Side-chain replacements in a nanobody against a carrier domain

The nanobody covered a largely helical surface of a carrier domain-containing protein from Pseudomonadota, where aliphatic side chains lay among charged ones beside a short loop. All structures and binding effects described here were predicted computationally, and none was measured in an experiment.

Target sequence: MTKTKIDVTVIEIIAREAKRPAGEITLNTRLDDLGIDSLKAIVILSELEDILGIEIPNEILGSINTVGDIVVRIDELQTKLQ

Starting nanobody sequence: QVQLVESGGGSVQAGGSLRLSCAASGSIDNILFMGWYRQAPGKQRELVAAITPDGNTDYADFVKGRFTISRDNAKNTVYLQMNSLKPEDTAVYYCKALKLDLLSGGIFRSYWGQGTQVTVSS

The two are predicted to dock like this:
Amino acid sequence: MTKTKIDVTVIEIIAREAKRPAGEITLNTRLDDLGIDSLKAIVILSELEDILGIEIPNEILGSINTVGDIVVRIDELQTKLQ
Amino acid sequence: QVQLVESGGGSVQAGGSLRLSCAASGSIDNILFMGWYRQAPGKQRELVAAITPDGNTDYADFVKGRFTISRDNAKNTVYLQMNSLKPEDTAVYYCKALKLDLLSGGIFRSYWGQGTQVTVSS
């Protein structure tokens, strides 16, 4: 999968929160393998809202397991099919 | 609506200390976390520290034990004790509160203070 601006942004925020090099993180990387607890996950989503100017429903917390899951949900919100 | 009032910024010499305060008022139910972000000239705004109402914390790696976030739940106020300050800590520090807005069907909403300048001279 070719990295986009959204992919890069999500990976950079996650890397800082996980205290890991961004190069170790791919779209298939699991959030729990990175030690991302609930506070860190909420912080990550909040920063994505701030940077991208989108509104994120809290329900997505139950449906994200990998870095790619976040990217997909953010892309859907930006596309605004509804 | 959440209003955030920041105080405690200023100028200090390297190695000095400052204590920032952020008092939250208004519709303060369902705040998920409060925290501090900073933005230096020409840089992106970055997390410094966050704290939940029950005291769980998240610190940026650059803090390295020099800063401590704390909360006085009775006053709905968070503090950032900043010790061993370095010139690289010079930035505008912003208070943030993240609220779960039930009127919007459970959307996360961010509220920001106006920012307070911290200047650390060598």
């Amino acid at each position: 999968m070719t990295k986009t601006k959204i992919d890069v942004t999500v990976i950079e925020i996650i890397a800082r929160e996980a205290k890991r090099p961004a190069g170790e993180i791919t779209l298939n990387t699991r959030l729990d393998d990175l030690g991302i607890d609930s506070l860190k996950a909420i912080v990550i989503l909040s920063e994505l809202e701030d940077i991208l100017g989108i509104e994120i429903p809290n329900e997505i917390l139950g449906s994200i397991n990998t870095v790619g899951d976040i990217v997909v949900r953010i892309d859907e919100l930006q596309t605004k099919l509804q | 609506q959440v209003q955030l009032v920041e105080s405690g910024g200023g100028s200090v010499q390297a190695g000095g200390s400052l204590r920032l305060s952020c008092a939250a008022s208004g519709s303060i139910d369902n705040i998920l976390f409060m925290g501090w972000y900073r933005q230096a000239p020409g840089k992106q705004r970055e997390l410094v520290a966050a704290i939940t109402p029950d005291g769980n914390t998240d610190y940026a790696d650059f803090v390295k034990g020099r800063f401590t976030i704390s909360r006085d739940n009775a006053k709905n106020t968070v503090y950032l004790q900043m010790n061993s300050l370095k010139p690289e800590d010079t930035a505008v520090y912003y208070c943030k509160a993240l609220k779960l807005d039930l009127l919007s069907g459970g959307i996360f909403r961010s509220y920001w203070g106006q920012g307070t300048q911290v200047t650390v001279s060598s």

Residues were numbered sequentially along each chain, without an antibody numbering scheme. Each mutant was made from and compared with the working design, initially the starting nanobody.

The first mutant, D58->N/I107->D/F108->R, was predicted to bind far more weakly. In CDR3, F108 had rested against target L45, I56, N58 and L61. Arginine gained a salt bridge to target E49 but gave up much of that packing, while D107 brought negative charge close to target E55 and E59. In CDR2, the new asparagine hydrogen-bonded to target E17 but left target K40. The loss could not be assigned to any one replacement.

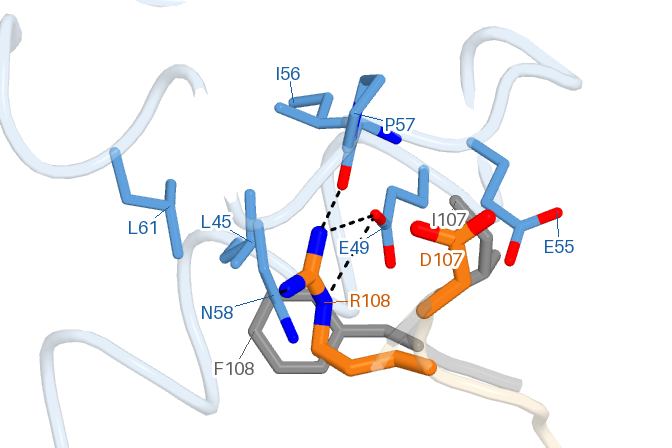
F108->R and I107->D near target L45, E49 and E55, with old side chains gray, new ones orange and target residues blue. The close-ups each come from a single predicted structure, whose polar contacts are dashed; the description keeps to bonds found in a majority of the models.

F108->K alone was predicted to be neutral and was not kept. Lysine lost the packing against target L45, I56 and L61, but formed a salt bridge with target E49 and a hydrogen bond to the target I56 backbone, which may have compensated.

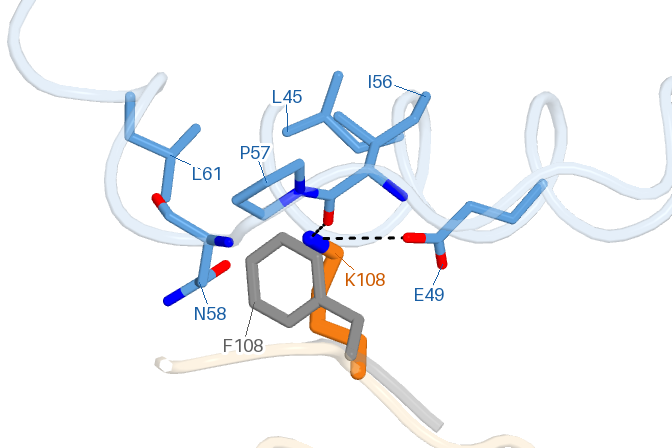
F108->K among target L45, E49, I56 and L61.

Computed binding fell steeply with T52->W/D58->E/L98->V. In CDR2, W52 added contact with target V43, whereas E58 lost target L39, as did F33 in CDR1. V98 in CDR3 still met target S46. Disturbed packing around target L39 was one possible cause.

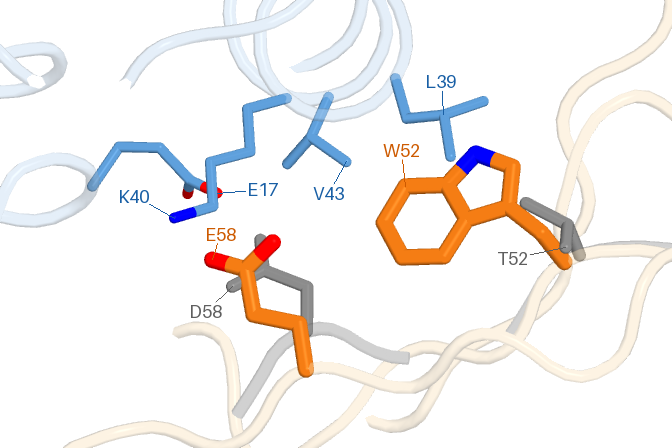
D58->E and T52->W beside target E17, L39, K40 and V43.

N56->E/G106->E/I107->F left computed binding about the same and was set aside. Binder position 56, in CDR2, still only grazed the target. In CDR3, E106 preserved the backbone hydrogen bond to target N58, and F107 added target I56 to its neighbours without evident benefit.

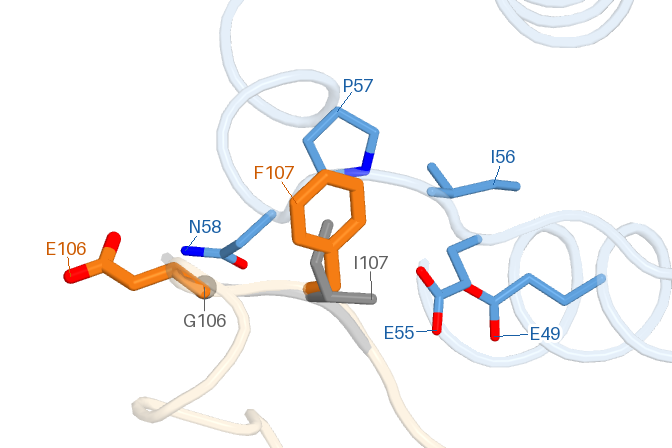
I107->F and G106->E along target E55, I56, P57 and N58.

Y59->D/K96->R/R109->K was predicted to be deleterious. D59 in CDR2 gained a salt bridge to target K19, and R96 in CDR3 kept the bonds to target S46 and D50. However, K109 lost arginine's salt bridge to target E55, and binder F108 lost its backbone pairing with target I56. These losses along the target loop may have outweighed the gain.

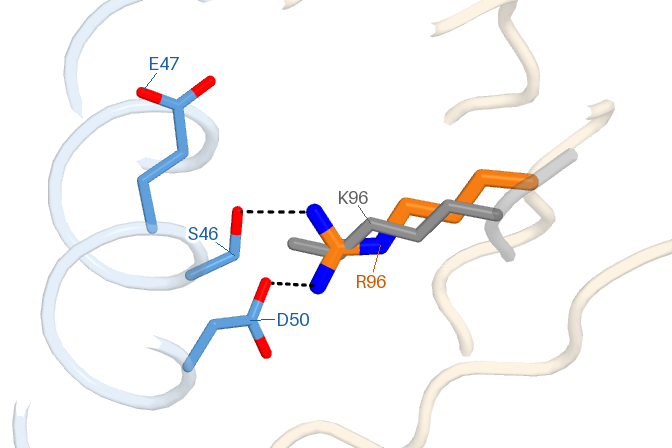
K96->R facing target S46, E47 and D50.

T52->D/I107->V/F108->I outperformed the starting nanobody in silico and became the working design. I108 exchanged target L61 for I42 while keeping the backbone bond to target I56. V107 lay against target E55 and I56, and D52 largely withdrew from target L39. Binder L32 and L98 also reached target I42, and binder S110 bonded to target E49, suggesting a closer fit against the helix, although no single replacement could be credited.

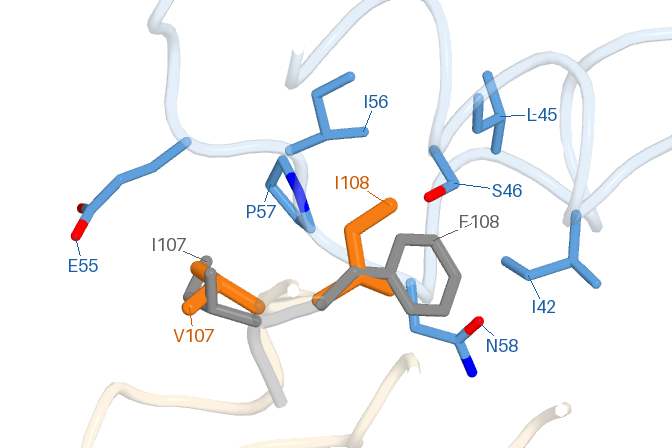
F108->I and I107->V with target I42, L45, E55 and I56.

F33->Y/N56->W/D58->Y was predicted to be strongly deleterious. Binder F33 had been seated against target L39, I42, V43 and S46, and binder D58 against target L39 and K40. Larger aromatic side chains might have crowded this region, but the mutant could not be placed reliably, so its contacts were unknown.

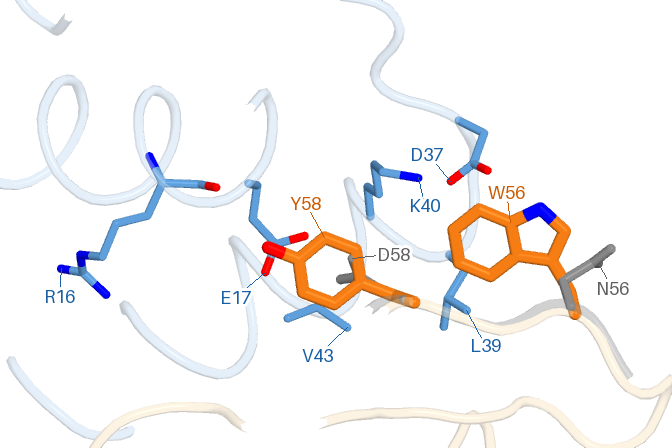
D58->Y and N56->W laid onto the working design's pose, near target E17, L39 and K40.

With D58->Q, computed binding went down. Glutamine replaced a like-charge approach to target E17 with a hydrogen bond, ordinarily a favorable exchange. It lost contact with target L39, however, and binder L98 left target I42, so packing may have mattered more than the charge repulsion.

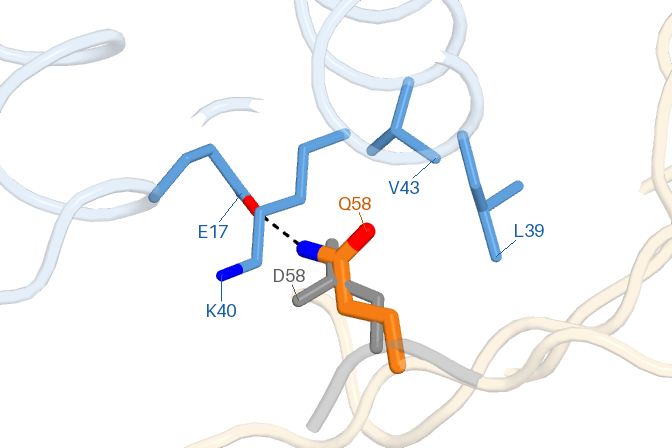
D58->Q next to target E17, L39 and K40.

The D58->G mutant underperformed by a wide margin in silico. Lacking a side chain, glycine lost target K40 and scarcely reached target L39, and the neighbouring binder Y59 lost its backbone bond to target K19. Reduced packing and a more flexible CDR2 were plausible explanations.

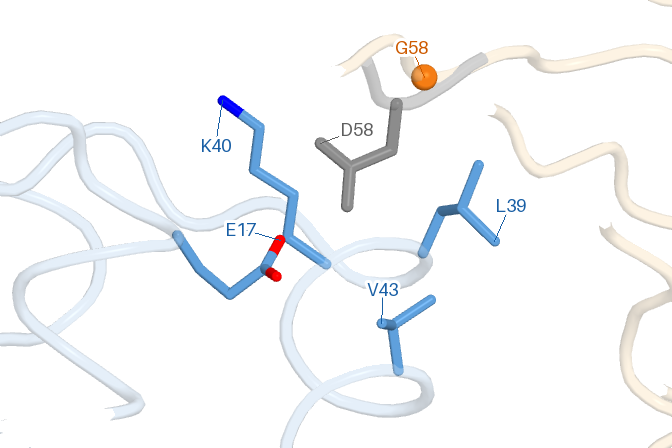
D58->G opposite target E17, L39 and K40.

A50->L, in CDR2, was predicted to weaken binding. Alanine had only brushed target L39 and V43. Leucine made fuller contact with the latter, but binder D58 lost target K40, suggesting that the added bulk displaced a useful contact.

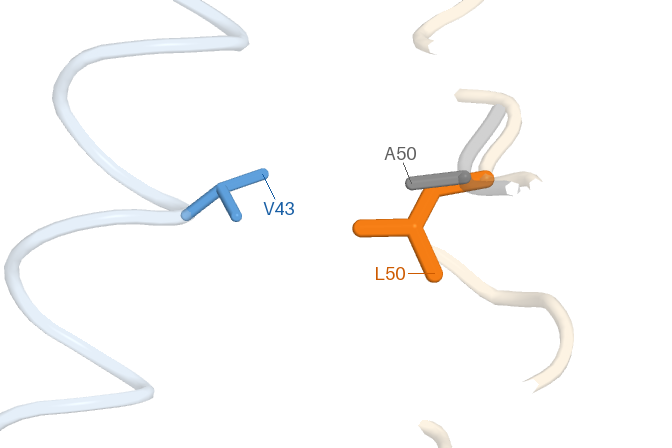
A50->L beside target V43.

A large drop in computed binding followed A50->I/V107->I/I108->Q. Q108 hydrogen-bonded to target N58 but lost target I42, L45 and I56, including the backbone pairing; a polar amide was probably a poor match for these aliphatic residues. Binder I50 also pressed against target L39 and V43, and I107 retained only target E55, so either could have contributed.

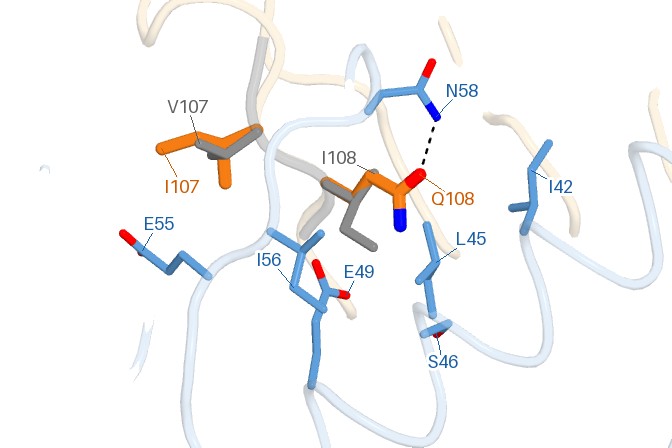
I108->Q and V107->I near target I42, L45, E55, I56 and N58.

Y59->R/K96->P/I108->T was predicted to bind much more weakly. No dependable arrangement of the complex emerged, leaving only chemical inference. Proline could not reproduce the bonds from binder K96 to target S46 and D50, R59 would bring positive charge near target K19, and T108 offered less nonpolar surface than isoleucine.

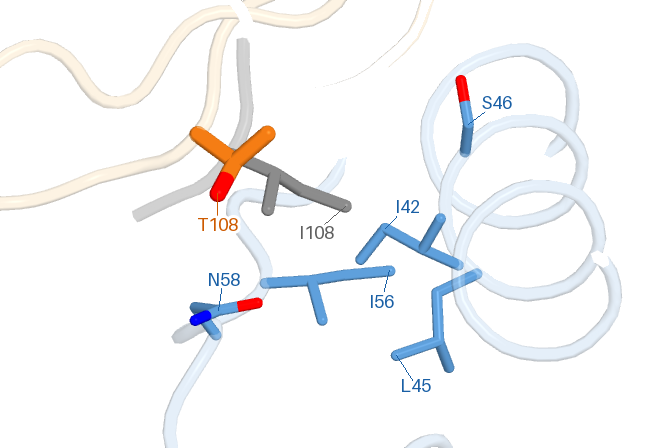
I108->T superimposed on the working design's pose, with target I42, L45 and I56.

V107->M/I108->T/S110->L also underperformed severely in silico. T108 hydrogen-bonded to target E49 and I56 but no longer packed against target I42 or L45. L110 remained beside target S46, E49 and D50 without serine's hydrogen bonds, while M107 added target P57. Placing a polar side chain at a nonpolar site, and the reverse nearby, may together have accounted for the result.

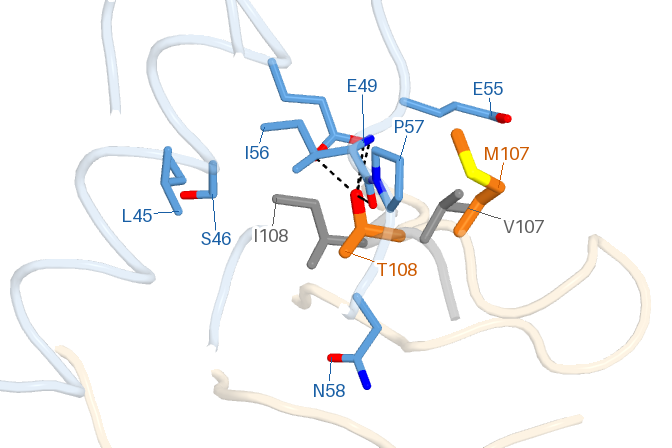
I108->T and V107->M among target L45, E49, I56 and P57.

The single replacement I108->W was predicted to be beneficial and was carried into the working design. Tryptophan kept the packing on target I42, L45, I56 and N58, along with the backbone pairing, and added contact with target L61 and a hydrogen bond to target N58. The broad indole ring, which also carries a hydrogen-bond donor, apparently suited this patch, even though binder L32 and L98 lost target I42.

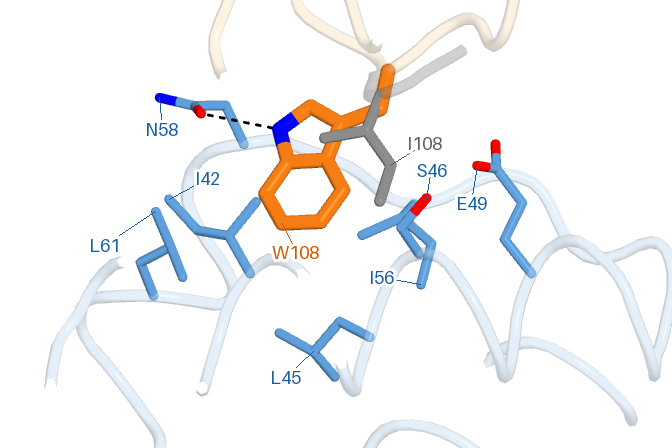
I108->W with target I42, L45, I56, N58 and L61.

N56->Y made no appreciable difference to computed binding and was not retained. Like asparagine, tyrosine only skimmed target L39, consistent with a position at the rim of the interface.

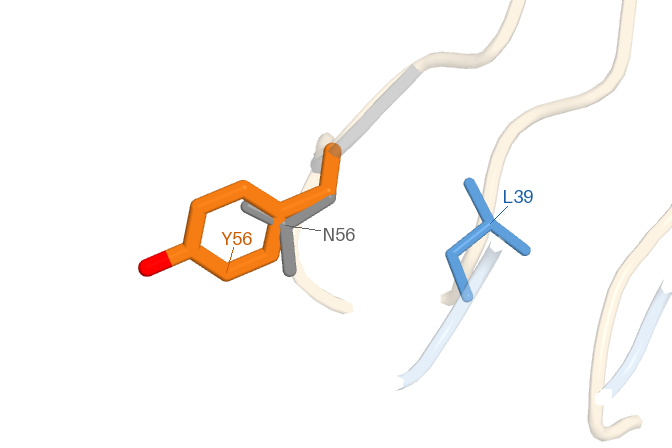
N56->Y near target L39.

Computed binding went down sharply for D58->Y/L100->F/W108->Y. Y108 kept target N58 and L61 but lost target I42, L45 and the backbone bond to I56. F100 in CDR3 met target N58 as leucine had. Y58 kept its packing and bonded to target E17, yet binder Y59 and S110 lost bonds to target K19 and E49, respectively. The individual effects could not be separated.

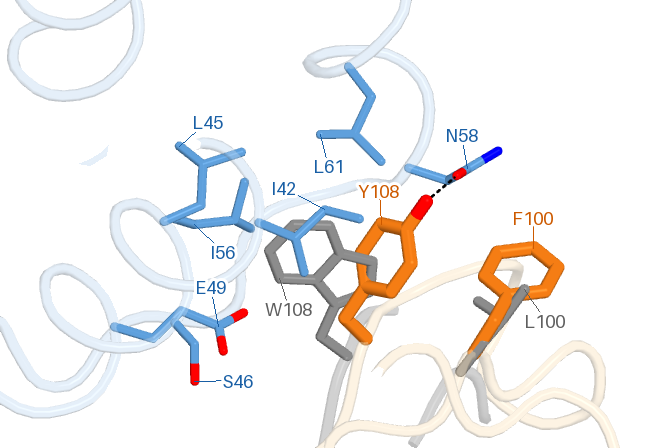
W108->Y and L100->F alongside target I42, L45, N58 and L61.

F33->H, in CDR1, was predicted to be deleterious. Phenylalanine had spanned target L39, I42, V43 and S46, of which histidine retained only L39. The smaller, more polar ring presumably covered this mostly hydrophobic helix face less well.

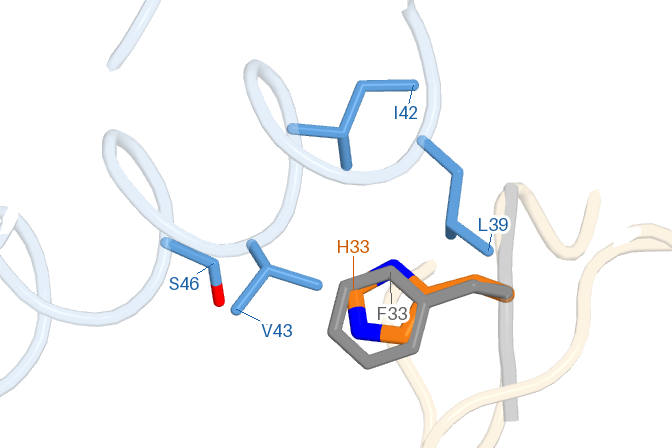
F33->H against target L39, I42, V43 and S46.

The best design overall carried T52->D/I107->V/F108->W relative to the start. It was predicted to bind far more tightly than the starting nanobody, and its interface was modelled with confidence.

Final nanobody sequence: QVQLVESGGGSVQAGGSLRLSCAASGSIDNILFMGWYRQAPGKQRELVAAIDPDGNTDYADFVKGRFTISRDNAKNTVYLQMNSLKPEDTAVYYCKALKLDLLSGGVWRSYWGQGTQVTVSS

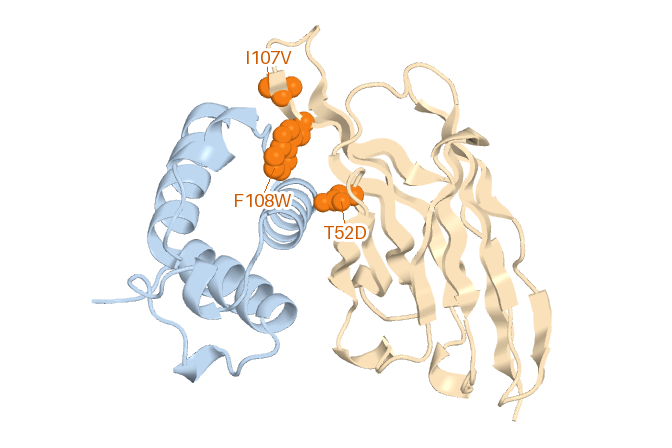
The final complex, with the target pale blue, the binder pale orange and side chains that differ from the start as orange spheres.

Taken together, the predictions favored a binder with aromatic side chains on both hydrophobic patches: F33 over target L39, I42 and V43, and W108 over target I42, L45, I56 and L61. Position 108 did not strictly require a hydrophobic residue, since lysine reaching target E49 matched phenylalanine, but tryptophan was preferred. The favored CDR3 paired its backbone with target I56 and N58 and met the acidic surface with basic or hydroxyl groups, namely K96, R109 and S110 against target D50, E55 and E49, although those side chains were never varied alone.

In CDR2, the predictions favored a small residue at binder position 50 and aspartate at 58, despite its proximity to target E17, while binder position 56 offered little to gain. They argued against added bulk at 50, histidine at 33, replacing D58 merely to relieve charge repulsion, and combinations that drew binder residue 108 away from the hydrophobic patch or broke its backbone pairing.